# Nanobody substitutions against PRTRC system protein C

A phenylalanine, flanked by a glycine and a tyrosine, lies in a helix of the bacterial PRTRC system protein C. Just ahead of that helix runs a proline-rich loop that also carries an asparagine and a lysine.

Target sequence: MSEVVVQVMKREFRFGGKRLPDPNPKLGPEGVRGFYGTQYPELVNAVLEGPVIEGGVQVYRFATRVGKNG

Starting nanobody (VHH): QVQLQESGGGLVQAGGSLRLSCAASGQISSIDSMGWFRQAPGKEREFVALIDSDDGGTYYADSVQGRFTISRDNAETTVYLQMNSLKPEDTAVYYCAALEILDYESGKFILYWGQGTQVTVSS

Backbone model:
């Protein structure tokens, strides 16, 4: 049995020091990437990290790839 | 299909206020959030504010936090953006937006857009 209890905790998304408000808690983190992708095209290649609980908030970060060519 | 109609834009002096309205019609029962984006000349369309259709939670871009307030009427068919302490940097076409989530796990969604309303803040 792989039952997961989903926390109904507030989410926050960050990208390069910018706070990206959660557009809707029902939209998964990859959907949030797409939502903000029109404003920040560089999100398409960012690494999604988290969540980490900070002050009672689930914090996700979109991290840029560090100096790496593939 | 969702239709969005903005109104309330115009010319205002720096430090002034405006209130934008967006009336939604069509299949609005499936809309998960409504809100506002803006686009200044030569820039990408940027997020301003959203209000959640279920719990009424509000979310703002950092650049407008504390100055703008998003709200909705009781029927949840009209959303408003109260813009206070306006700055020349707020000059843009403001677009109403509605978010419909198609698949919560995959994150597929549709964004519906209005036609935009011009806000011009003079110094």
């Amino acid at each position: 049995m792989s039952e997961v209890v989903v926390q109904v905790m507030k989410r926050e998304f960050r990208f390069g020091g910018k706070r990206l408000p959660d557009p809707n808690p029902k939209l998964g983190p990859e959907g949030v990437r797409g939502f903000y992708g029109t404003q920040y095209p560089e999100l398409v290649n960012a690494v999604l990290e988290g969540p980490v609980i900070e002050g009672g908030v689930q914090v996700y970060r979109f991290a840029t790839r560090v100096g790496k060519n593939g | 299909q969702v239709q969005l109609q903005e109104s309330g834009g115009g010319l205002v002096q720096a430090g002034g206020s405006l209130r934008l309205s967006c009336a939604a019609s069509g299949q609005i029962s499936s809309i998960d959030s409504m809100g506002w984006f803006r686009q200044a000349p030569g820039k990408e369309r940027e997020f301003v504010a959203l209000i959640d259709s279920d719990d009424g939670g509000t979310y703002y871009a950092d650049s407008v936090q504390g100055r703008f307030t998003i709200s909705r009427d009781n029927a949840e068919t009209t959303v408003y953006l109260q813009m206070n302490s306006l700055k020349p940097e707020d000059t843009a076409v403001y677009y109403c937006a509605a978010l419909e989530i198609l698949d919560y796990e995959s994150g597929k969604f549709i964004l519906y857009w209005g036609q935009g309303t011009q806000v011009t803040v003079s110094s």

Residues are numbered sequentially along each chain, not by an antibody scheme. All structures and binding outcomes were computed, and none was checked by experiment. A script chose the substitutions and applied them to the working design, the best sequence up to that step. The starting nanobody had no reliable modelled placement on the target.

## 1. L99->I and L111->G

With L99->I and L111->G in CDR3, the nanobody was predicted to bind more weakly. One leucine became β-branched and the other lost its side chain. Neither parent nor variant docked convincingly, so contacts could not explain the difference, and the starting sequence remained the working design.

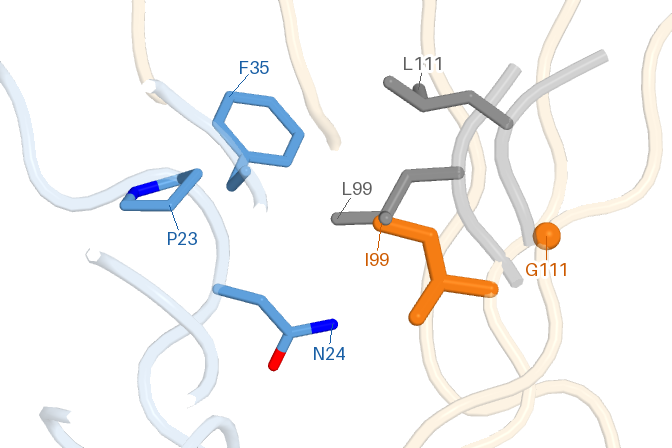
L99->I and L111->G near target P23, N24 and F35, with old side chains in gray, new ones in orange and target residues in blue. Each close-up shows one of several predicted models, with close polar atoms joined by dashes; a bond that most other predictions lack is treated as absent in the text.

## 2. D52->V and I101->V

Pairing D52->V in CDR2 with I101->V in CDR3 was expected to reduce affinity. The first removed a negative charge and the second shortened a hydrophobic side chain. With the pose still uncertain, neither could be blamed individually, and both were dropped.

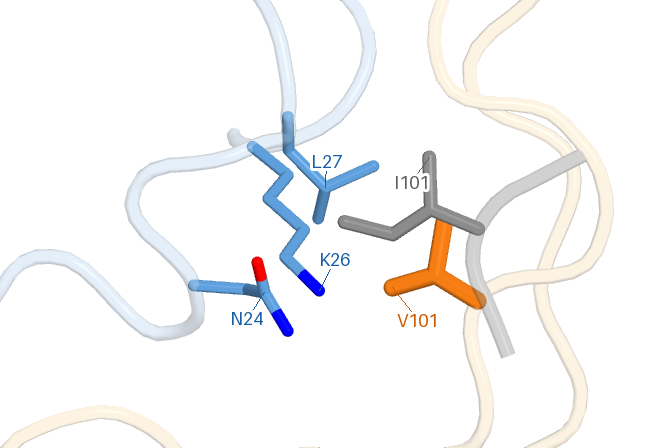
I101->V beside target N24, K26 and L27.

## 3. D54->E and I101->Y

D54->E in CDR2 and I101->Y in CDR3 gave weaker predicted binding. They lengthened an acidic side chain and replaced an aliphatic one with a phenol ring. Again there was no dependable interface to interpret, and the working design stayed unchanged.

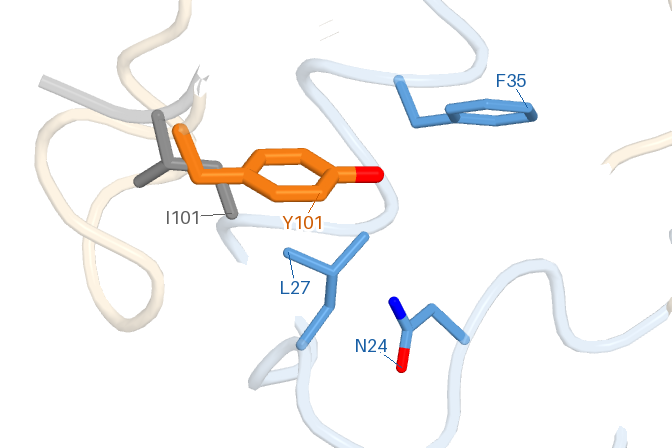
I101->Y near target N24, L27 and F35, with the old binder overlaid on the new pose.

## 4. L50->P and F109->G

The variant carrying L50->P in CDR2 and F109->G in CDR3 was predicted to bind more weakly. Proline restricts the backbone, while glycine loosens it and here removed an aromatic ring. Either might have been costly, but no trustworthy pose emerged to tell them apart. The pair was discarded.

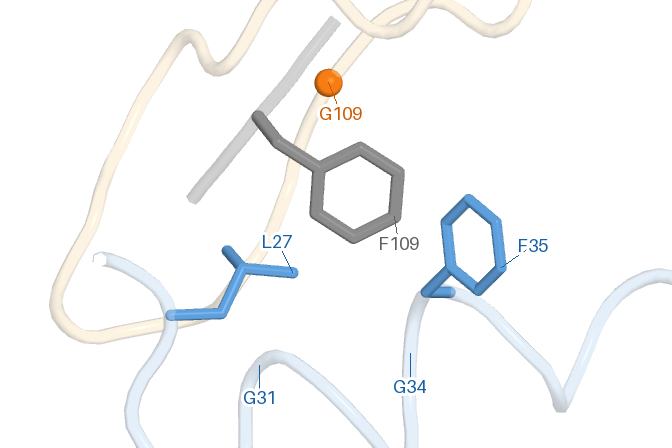
F109->G beside target L27, G31, G34 and F35.

## 5. Y59->M

Y59->M, alone in CDR2, was expected to enhance affinity. The model now settled on a credible pose, with M59 resting against target D22. A slender, flexible methionine may have fitted beside the target loop more easily than tyrosine, although the old residue had no reliable contacts for comparison.

In this pose, binder D32 and D54 formed salt bridges with target K26, and binder L50, F109 and L111 gathered around target F35. M59 entered the working design.

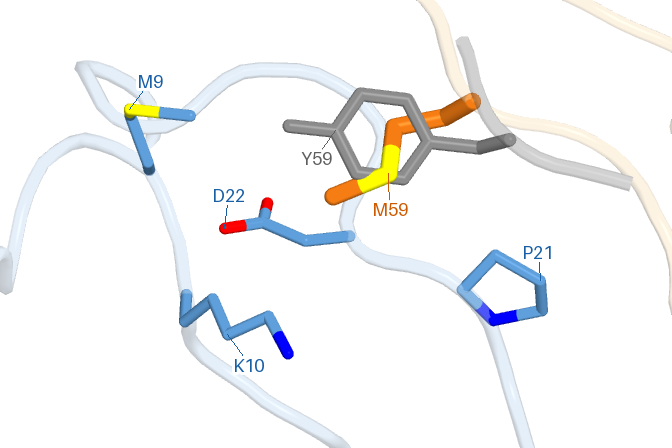
Y59->M near target M9, K10, P21 and D22.

## 6. D32->W and F109->H

Predicted binding became much weaker with D32->W in CDR1 and F109->H in CDR3. Binder D32 had made a backbone hydrogen bond to target N24 as well as its salt bridge to K26, while F109 had lain across target L27, G31, G34 and F35. The variant had no reliable pose. Losing the charge, putting a polar ring on a nonpolar patch, or both could have been responsible. Neither substitution was kept.

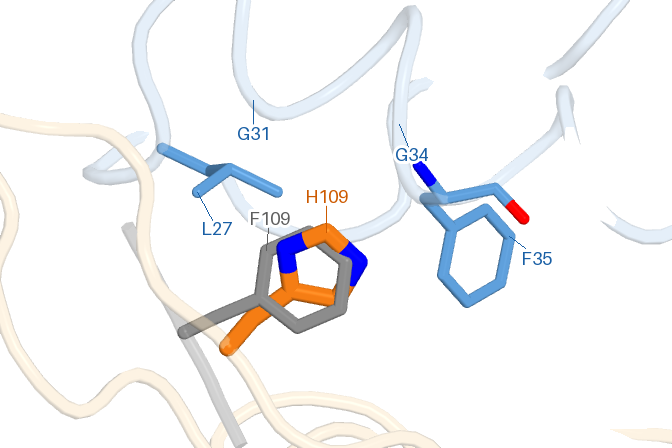
F109->H against target L27, G31, G34 and F35.

## 7. F109->T and L111->I

F109->T and L111->I, both in CDR3, were expected to reduce affinity sharply. Both original residues had touched target F35, and the variant no longer docked with confidence. Target glycines G31 and G34 leave a flat stretch of helix that a phenyl ring can cover and a small threonine probably cannot. The isoleucine may also have contributed, and the pair was rejected.

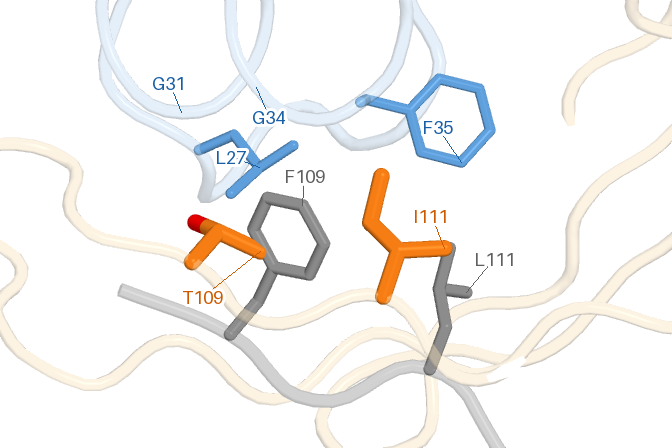
F109->T and L111->I near target L27, G31, G34 and F35.

## 8. D54->S and F109->Y

Combining D54->S in CDR2 with F109->Y in CDR3 weakened predicted binding. Serine could not reproduce the salt bridge from binder D54 to target K26, and tyrosine added a hydroxyl to the ring that had covered the helix. The pose became uncertain and the two effects could not be separated. The working design retained D54 and F109.

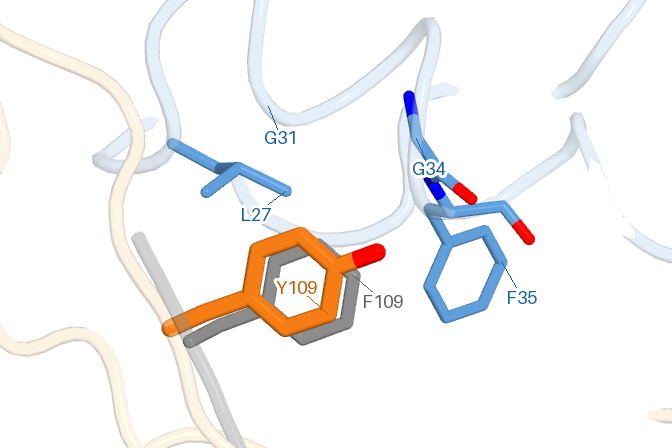
F109->Y beside target L27, G31, G34 and F35.

## 9. L50->R

After the single CDR2 substitution L50->R, the nanobody was predicted to bind far more weakly. Leucine had nestled against target P23 and F35, whereas the arginine variant found no convincing placement. A long, charged side chain was probably hard to accommodate against those nonpolar rings. It was not carried forward.

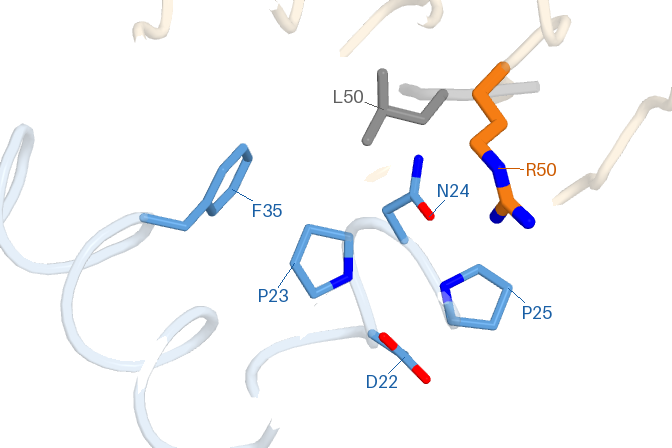
L50->R near target D22, P23, N24, P25 and F35.

## 10. L50->F and S106->G

L50->F in CDR2 together with S106->G in CDR3 was predicted to bind much more tightly. F50 kept the leucine's partners, target P23 and F35, plausibly offering them a broader surface, since aromatic rings sit well against both proline and phenylalanine. Binder S106 had only grazed target E30 and G31, and G106 made no persistent contact.

Elsewhere, binder S33 gained a hydrogen bond to the backbone of target P23. The improvement could not be assigned to either substitution alone, and both joined the working design.

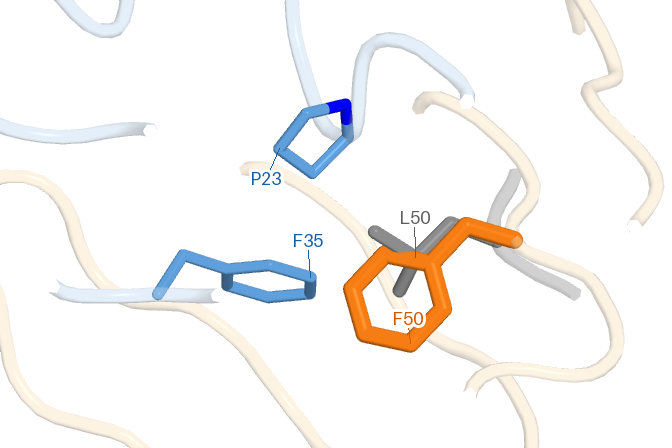
L50->F against target P23 and F35.

## 11. S33->K and F109->L

A large drop in affinity was expected from S33->K in CDR1 with F109->L in CDR3. Binder S33 had hydrogen-bonded to target N24 and the backbone of P23, a close arrangement that a long lysine seemed unlikely to preserve. Leucine kept position 109 hydrophobic but gave up the flat ring that had covered the target helix. The model lost its well-defined pose, and both substitutions were set aside.

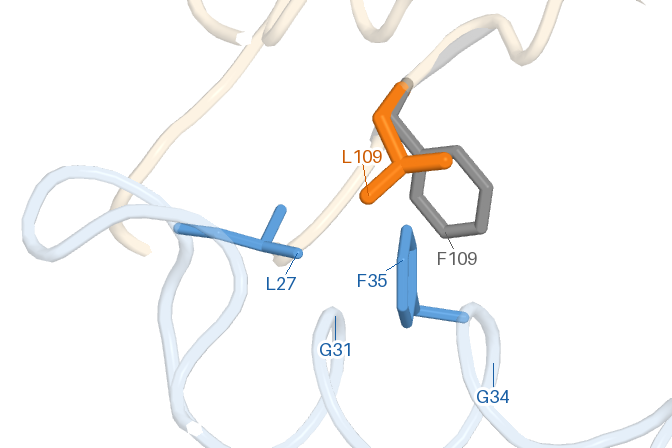
F109->L near target L27, G31, G34 and F35, with the variant overlaid on the earlier design's pose.

## 12. L111->V

On its own, L111->V in CDR3 was predicted to bind more weakly. Valine still touched target F35, as leucine had, and binder L99 now made contact with that ring too. The contacts therefore did not explain the loss, though the shorter, β-branched side chain may have fitted less snugly. L111 stayed.

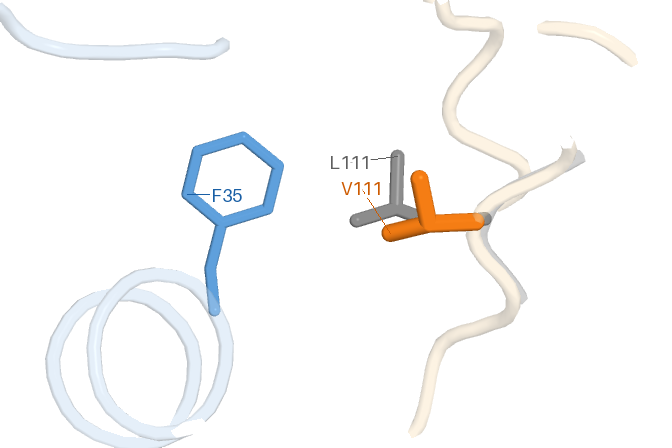
L111->V beside target F35.

## 13. L99->G and Y104->W

The CDR3 pair L99->G and Y104->W was expected to reduce affinity greatly. Binder L99 had only brushed target P23, N24 and F35, while Y104 had leaned on target K26. No dependable pose remained. Glycine may have removed support within CDR3, or tryptophan may have been too bulky beside the lysine. The working design was left as it was.

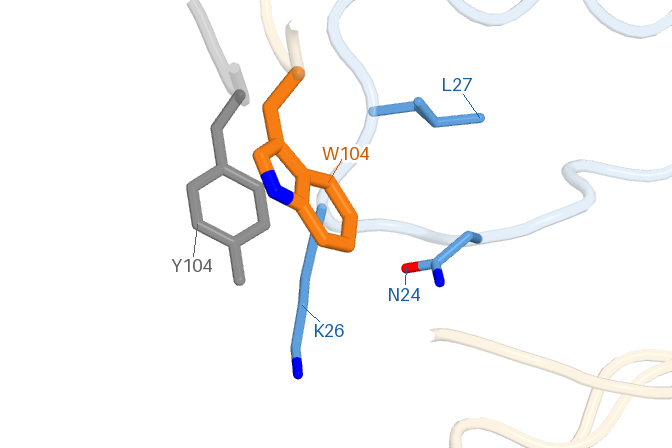
Y104->W near target N24, K26 and L27.

## 14. L99->M and L111->P

With L99->M and L111->P in CDR3, predicted binding was far weaker. The light contacts of binder L99 and the packing of L111 against target F35 gave way to an uncertain placement. Proline could have distorted the base of the loop, but a cost from methionine could not be excluded. Neither was adopted.

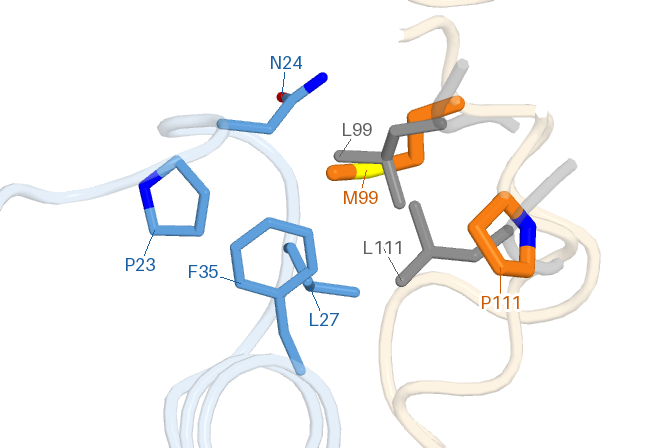
L99->M and L111->P near target P23, N24, L27 and F35.

## 15. D52->V and E105->G

D52->V in CDR2 and E105->G in CDR3 gave a nanobody predicted to bind more tightly. Binder D52 had made only glancing contact with target N24 and P25, whereas V52 sat firmly against N24. Binder E105 had lacked a steady partner, but G105 formed a backbone-to-backbone hydrogen bond with target K26, and G106 gained one with target G28. The adjacent glycines probably let CDR3 bend close to the target's main chain.

The gain came despite the loss of the salt bridge between binder D32 and target K26. D52->V had also appeared in step 2, with a different partner and parent, so its own effect remained unknown. Both substitutions entered the working design.

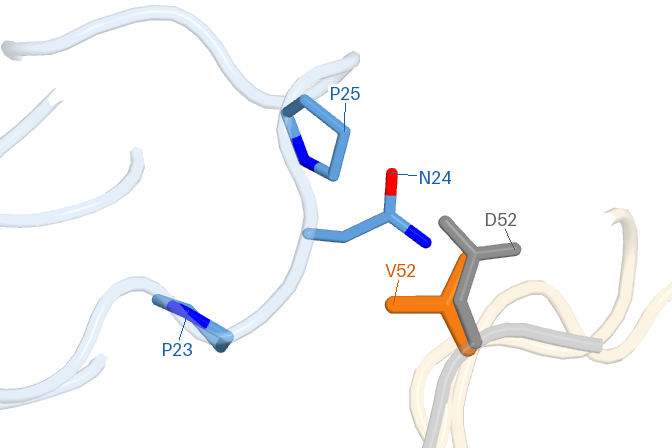
D52->V beside target P23, N24 and P25.

## 16. F50->W and Y104->Q

F50->W in CDR2 with Y104->Q in CDR3 was expected to reduce affinity substantially. W50 retained contact with target P23 and F35 and added a hydrogen bond to the P23 backbone, while Q104 touched target K26 as tyrosine had. Binder D32 regained its salt bridge to K26, and M59 reached target P21.

However, framework F47 lost its packing against target F35 and Y36, and framework Y60 lost its backbone hydrogen bond to target R19. The larger indole may have pushed the framework away, although glutamine's share was not isolated. The pair was rejected.

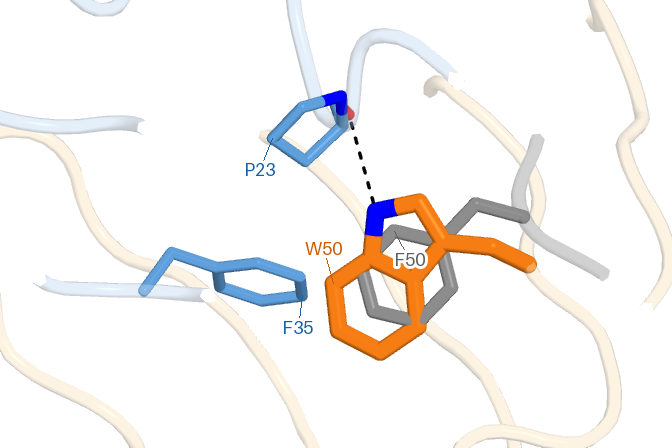
F50->W against target P23 and F35.

## The resulting design

The best design overall came from step 15 and carried L50->F, D52->V, Y59->M, E105->G and S106->G. It had a confidently modelled interface and was predicted to bind much more tightly than the starting nanobody.

Final sequence: QVQLQESGGGLVQAGGSLRLSCAASGQISSIDSMGWFRQAPGKEREFVAFIVSDDGGTMYADSVQGRFTISRDNAETTVYLQMNSLKPEDTAVYYCAALEILDYGGGKFILYWGQGTQVTVSS

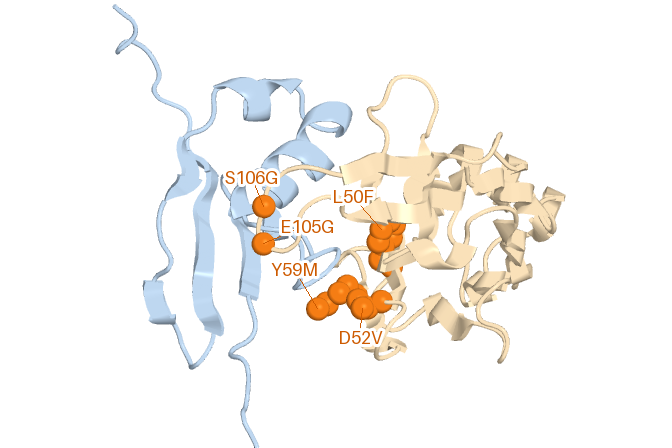
The whole final complex, with the target in pale blue, the binder in pale orange and side chains that differ from the start as orange spheres.

## What the predictions favor for this target

The predictions favored a hydrophobic cluster around target F35, made of binder F37, F47, F50, F109 and L111. Position 50 did best as phenylalanine, which also met target P23, and position 111 preferred leucine to valine. F109 extended the cluster to target L27 and G34. Every variant replacing it fared worse, though each also carried another substitution.

Along the target loop, the models favored small residues able to hydrogen-bond at close range: binder S33 to P23 and N24, the D32 backbone to N24, and the backbones of G105 and G106 to K26 and G28. Target K26 was met by acidic D54 and by packing from I101 and Y104. Flexible M59 suited target D22, and compact V52 lay against N24.

The framework also mattered in the modelled interface, with binder Y60 and D62 holding target R19 and binder E44 touching target Q39 and P41. The predictions argued against arginine at position 50, against shortening L111, and against trading framework contacts for a local hydrogen bond.